Target, signal peptidase I from Chloroflexota (possibly a single domain): MLKNLFNQKINIIEKSMEPSLLNGSSIIMRKIIFFYKPKRFDIVHFKNNKKNLIKRVVGLSNETIQVRKGILIINGKRISENYISRNHIFDFPEIVIGKGELFVMGDSRKISIDSRKFGPVKTKNILSFYRF

Starting nanobody: QVQLQESGGGLVQAGGSLRLSCAVSGSTLSNLNMGWYRQAPGKQREFVASILSDGETYYRDSVKGRFTISRDNAKNTVYLQMNSLKPEDTAVYYCNAEYSSDSIRPGPEYYWGQGTQVTVSS

Structure prediction before any mutation:
Amino acid sequence: MLKNLFNQKINIIEKSMEPSLLNGSSIIMRKIIFFYKPKRFDIVHFKNNKKNLIKRVVGLSNETIQVRKGILIINGKRISENYISRNHIFDFPEIVIGKGELFVMGDSRKISIDSRKFGPVKTKNILSFYRF
Amino acid sequence: QVQLQESGGGLVQAGGSLRLSCAVSGSTLSNLNMGWYRQAPGKQREFVASILSDGETYYRDSVKGRFTISRDNAKNTVYLQMNSLKPEDTAVYYCNAEYSSDSIRPGPEYYWGQGTQVTVSS
């Protein structure tokens, strides 16, 4: 696979995606050339207020999202989150994610500044992604 | 512990302006991330704008350029200046707060006001 045409290496210089992505590590992400069709749990790279951020897609367009008693609830259904560290101590009120928007969170839930603080992000602003 | 009181809602014609206020007690604004959400009848609550404890602001795309969130630390109050209002801005607007640091979080994770009605007629 030609790395520079469709992929980019991103160096991780922060802790919001720990333990999934450690500070000081790197990840190969797929560049968005035309348009991005999101899947839940994608790891995405985007700019917000001129800062480069890497977060996980937790909520998709037109969904409701809530965290209640440490459990992620999407459209009223409990969603398992096996990628976060064990303390899920911050509840989040139920809100709707708009059309063409994504709700993104860092895996280090305690320290991450993400959509819980800056709201959903636009799908068109995603620059690259990593999908299992 | 933290208590929030919204005010400034009302009825306004399309193109008009309103300024919402959220008076905060029980903590200073320097310890809080503040935000506005709205809920139209029969709809779910959606994010509108936020101002973090460090002063950084964020906006829902559909209100960007029309709405401005700000704060006055001396009055311990957060404002939402809403200009160029449209009928689709009609909703109950809720102020919310959270502590900006876990080390000073003694109570609930999020605090909400009771809301103020904004109605924009066409």

The site comprised the target's Phe90–Val96 stretch, a helix bearing Lys117 and Phe118, and a loop at Asn49. The nanobody engaged it through CDR2, CDR3 and its framework. Numbering is sequential along each chain.

All judgments of binding here, like the structures behind them, came from computation and not from experiment. Each design was made from and compared with the best so far, called the reference.

## Design 1: P108G

P108G in CDR3 was computed to be favorable and became the reference. Pro108 had no stable target contact, whereas glycine brushed target Phe90 and Asp91. Neighboring binder Glu109 lost its packing and hydrogen bond with that pair, so the gain may reflect backbone freedom more than added contact.

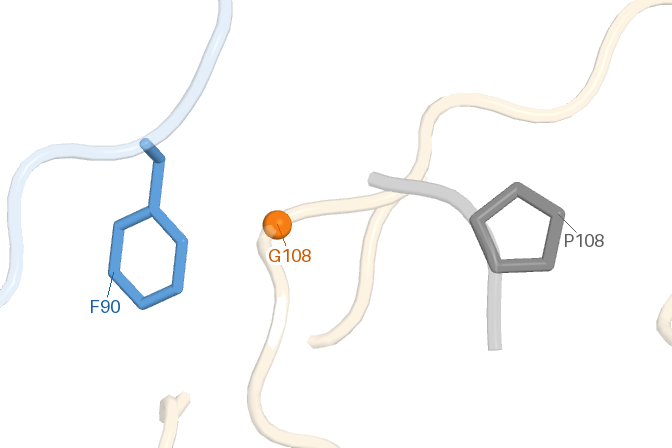
P108G near target Phe90, with the old binder overlaid on the new pose (old side chain gray, new orange, target blue). Only one of the repeated predictions is pictured each time, with dashes for its possible hydrogen bonds; the text follows the consensus of the predictions, so the two can differ.

## Design 2: E56D

E56D in CDR2 was computed to be neutral and was not kept. The shorter acid exchanged a hydrogen bond to target Asn49 for a salt bridge with target Lys51, apparently an even trade.

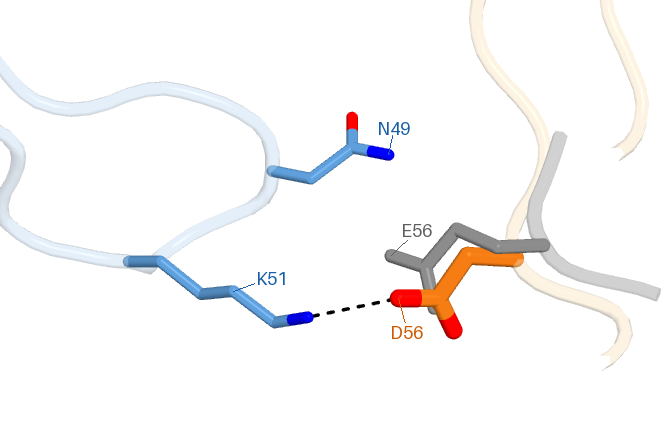
E56D with target Asn49 and Lys51.

## Design 3: Y110F

The CDR3 replacement Y110F was computed to be unfavorable and was dropped. Both rings lay against target Asp91, Phe92 and Pro93, so the contacts did not explain the cost of removing the hydroxyl.

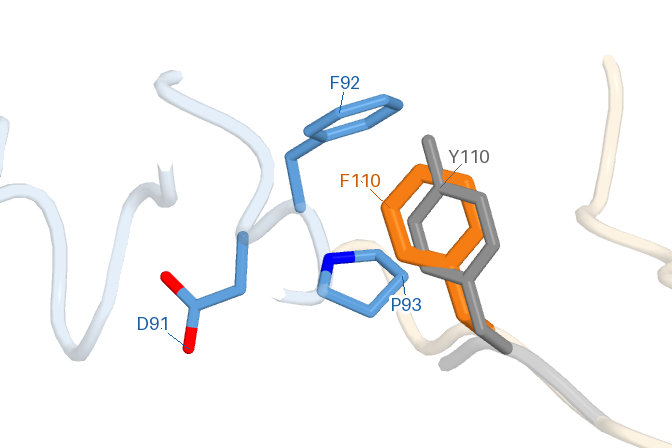
Y110F with target Asp91, Phe92 and Pro93.

## Design 4: Y58F, G108P

Together, Y58F and G108P were computed to be unfavorable, and the reference stood. In CDR2, Phe58 kept tyrosine's packing against target Asn49 and Phe118 and added Ile113. Proline lost glycine's light contacts and reversed the earlier favorable replacement, which could alone account for the result.

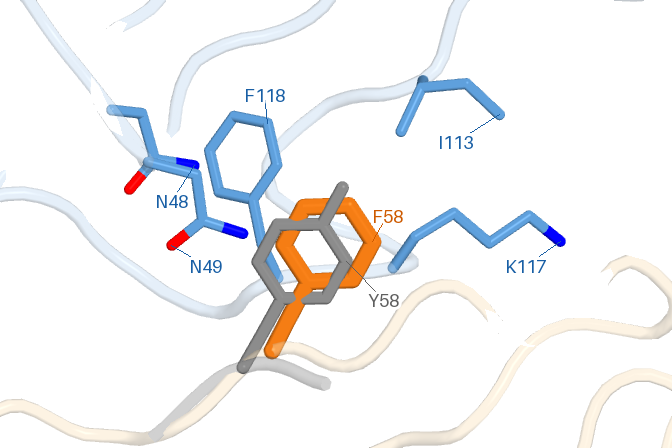
Y58F with target Asn49, Ile113 and Phe118.

## Design 5: Y58F, Y110V

Pairing Y58F with Y110V was computed to be strongly unfavorable, and neither was kept. The tyrosines had rested on separate target patches, around Phe118 and Phe92, and the variant could not be placed reliably. Because Phe58 had allowed a pose in design 4, the small, branched valine was the likelier cause.

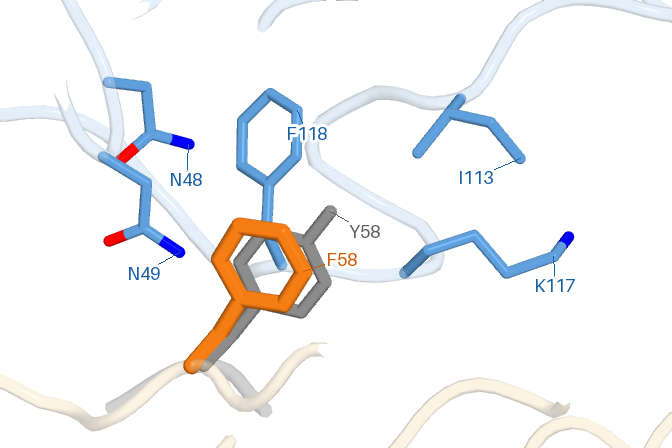
Y58F with target Asn48, Asn49 and Phe118.

## Design 6: N33P, G108L

N33P with G108L was computed to be neutral, leaving the reference unchanged. In CDR1, proline gave up asparagine's marginal contact with target Lys117. Leu108 packed against target Phe90, which glycine had only grazed, and binder Asp61 gained a salt bridge to target Lys122. These additions brought no net benefit.

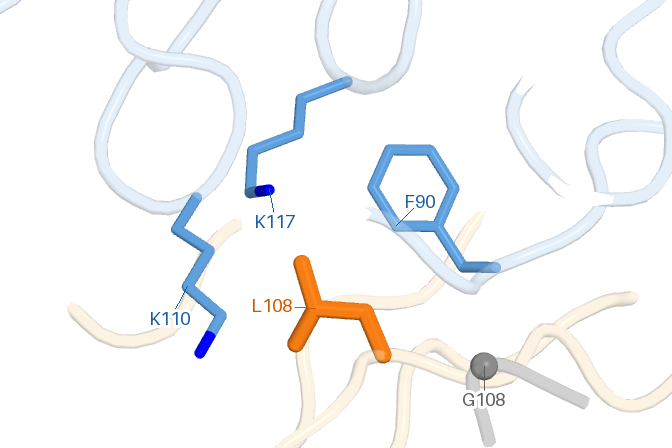
G108L with target Phe90, Lys110 and Lys117.

## Design 7: E98D, D102S

The CDR3 replacements E98D and D102S were computed to be favorable and were carried forward. Asp98 retained the salt bridge to target Lys117 without glutamate's packing. Binder position 102 left target Phe90 and, as serine, lightly touched target Lys110. A shorter bridge or the removal of a charge beside an aromatic ring may have helped, but neither was tested alone.

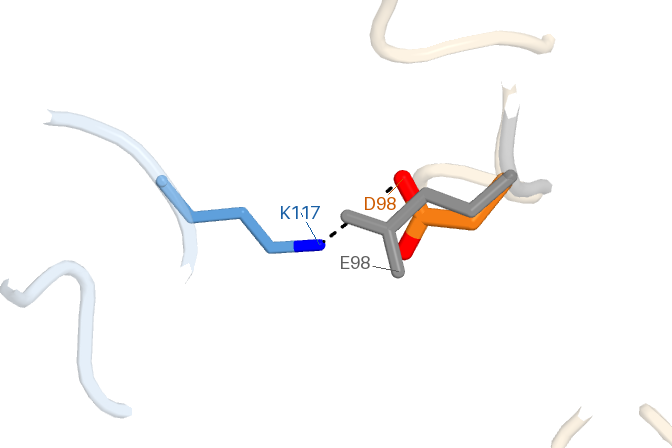
E98D with target Lys117.

## Design 8: R105N, G107P

Combining R105N and G107P in CDR3 was computed to make little difference, and neither was adopted. A faint contact with target Phe90 disappeared at binder position 105 and appeared at 107, perhaps balancing out.

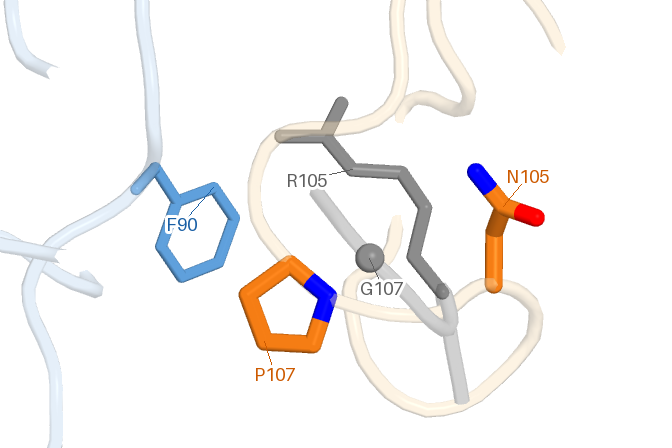
G107P and R105N near target Phe90, with the old binder overlaid on the new pose.

## Design 9: N33Q

N33Q was computed to be unfavorable and was discarded. Asparagine had scarcely reached target Lys117, while the longer glutamine packed against it and formed a hydrogen bond. Binder Glu109 also regained packing with target Phe90. These gains did not explain the outcome, although glutamine may have crowded a lysine already paired with binder Asp98.

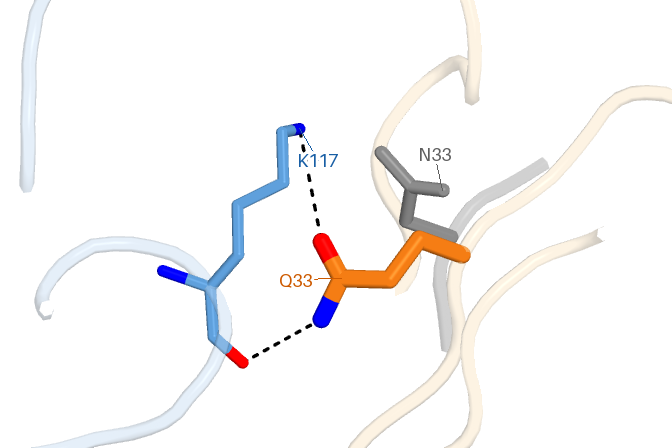
N33Q with target Lys117.

## Design 10: L52F, G107W

The design carrying L52F and G107W was computed to be strongly unfavorable and was set aside. Leu52 in CDR2 had leaned on target Lys117, while binder Gly107 had no lasting contact. No dependable pose emerged, and the bulk of either new ring may have been responsible.

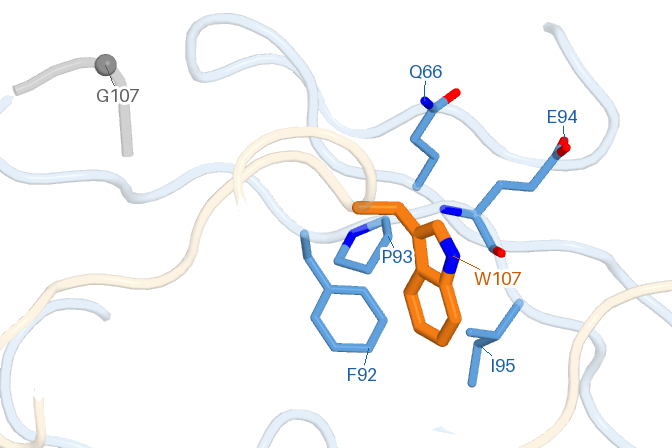
G107W with target Phe92, Pro93 and Ile95, the variant overlaid on the earlier design's pose.

## Design 11: T57S, I104G, G107P

T57S, I104G and G107P were jointly computed to be favorable, giving a new reference. Ser57 in CDR2 preserved the backbone hydrogen bond to target Asn49, and binder position 104 still had no steady partner. Unlike glycine, Pro107 settled against target Phe90 and Lys110. Since G107P had brought no gain in design 8, any benefit probably depended on context, perhaps flexibility from binder Gly104.

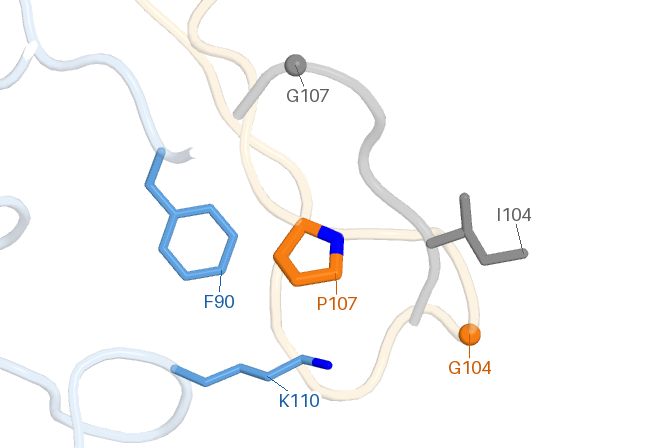
G107P and I104G with target Phe90 and Lys110, the old binder overlaid on the new pose.

## Design 12: Y58T, Y110W

Y58T with Y110W was computed to be strongly unfavorable and was not retained. In the reference, binder Tyr58 packed against target Asn48, Asn49 and Phe118. Binder Tyr110 lay on target Asp91 and Phe92 and hydrogen-bonded to target Lys117. The variant lacked a credible pose, possibly because threonine was too small or tryptophan too large.

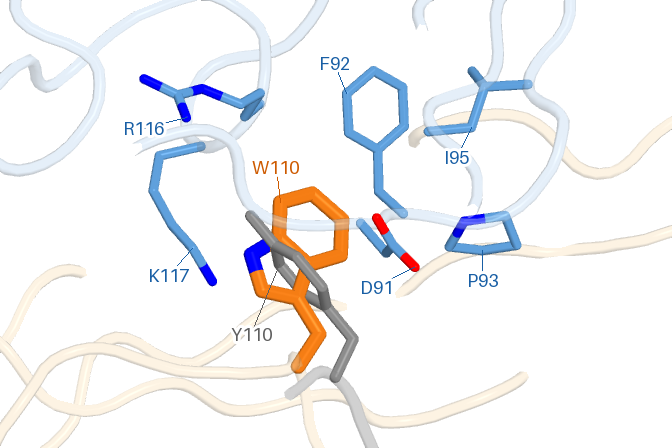
Y110W with target Asp91, Phe92 and Lys117.

## Design 13: Y58N, Y110Q

Y58N and Y110Q were computed to be unfavorable, so the tyrosines stayed. Asn58 hydrogen-bonded to target Asn48 and Asn49 and still met Phe118. Gln110 only skimmed target Asp91, Phe92 and Pro93, and lost the bond to Lys117. The new polar contacts apparently did not compensate for the missing rings.

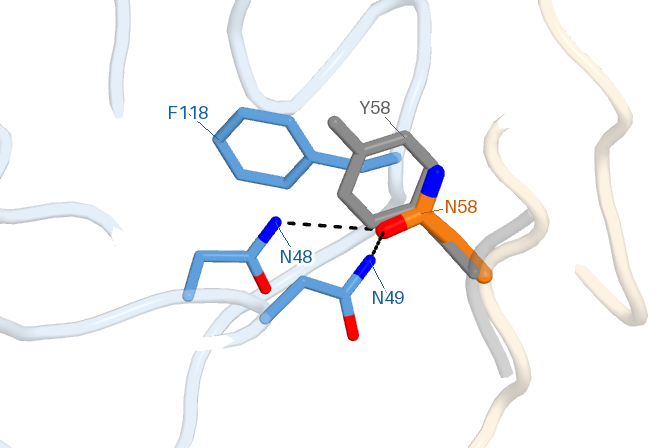
Y58N with target Asn48, Asn49 and Phe118.

## Design 14: Y58R, Y110Q

The combination of Y58R and Y110Q was computed to be strongly unfavorable and was rejected. No reliable pose remained to show what replaced the tyrosine contacts. Only binder position 58 differed from design 13, so arginine was less tolerated than asparagine, perhaps because of its length or its positive charge at a lysine-rich site.

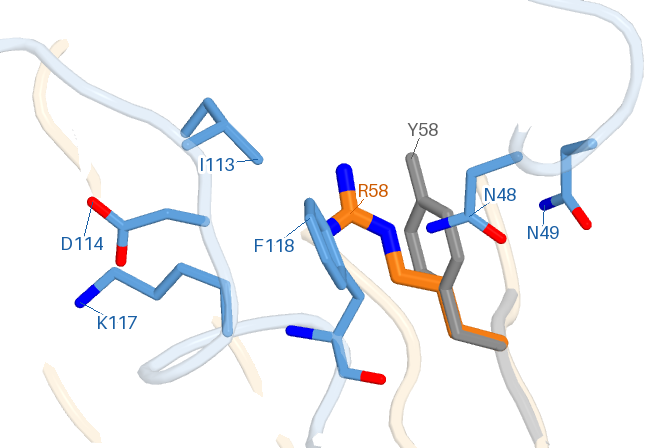
Y58R with target Asn49, Lys117 and Phe118, the variant overlaid on the earlier design's pose.

## Design 15: E56Y, D98M

E56Y with D98M was computed to be strongly unfavorable, and the reference held. The replacements removed the acids that hydrogen-bonded to target Asn49 and paired with target Lys117, and the binder's placement became uncertain. Losing the salt bridge was a plausible cause, but could not be separated from the added tyrosine.

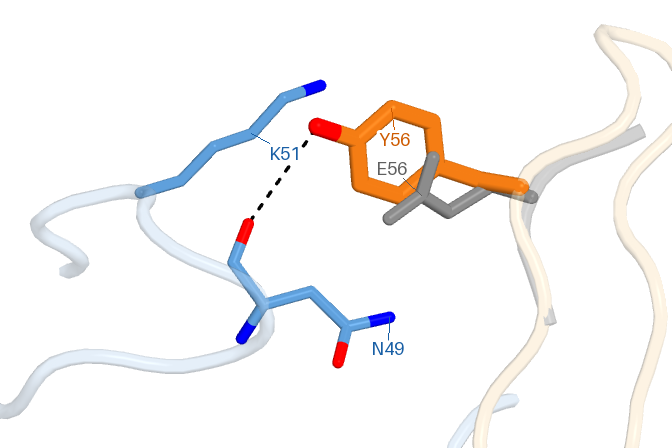
E56Y with target Asn49 and Lys51.

## Final design and target preferences

Design 11 was the best overall: QVQLQESGGGLVQAGGSLRLSCAVSGSTLSNLNMGWYRQAPGKQREFVASILSDGESYYRDSVKGRFTISRDNAKNTVYLQMNSLKPEDTAVYYCNADYSSSSGRPPGEYYWGQGTQVTVSS

It carried T57S, E98D, D102S, I104G, G107P and P108G. It was computed to be far more favorable than the start, with moderate confidence in the predicted interface.

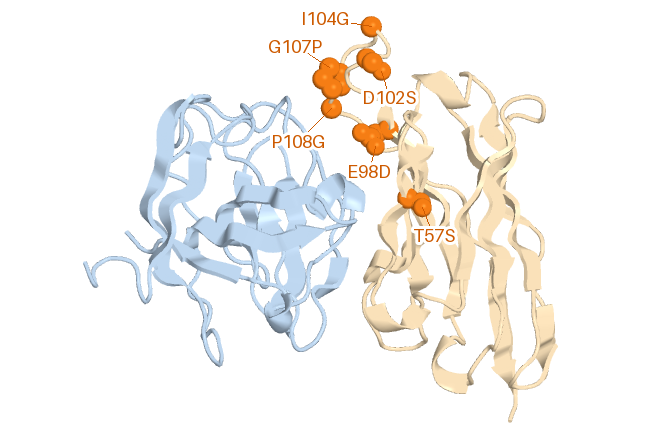
The final complex, with the target pale blue, the binder pale orange and side chains differing from the start as orange spheres.

The predictions favored tyrosines at binder positions 58 and 110, facing target Phe118 and Phe92 respectively, and an acid at 98 paired with target Lys117. Either acid served at binder position 56. In CDR3 they favored Gly108 and, within combined replacements, Ser102, Gly104 and a Pro107 resting on target Phe90.

The framework, never varied, supplied further support: binder Tyr37, Phe47 and Trp112 packed against target Ile95, Phe118 and Pro93, respectively. Binder Arg45 paired backbones with target Val96, and binder Arg60 formed a salt bridge with target Glu101.

The predictions argued against Phe110, Gln33 and Arg58 in the binder, and against replacing both tyrosines, removing the acids at 56 and 98 together, or placing large rings at both 52 and 107.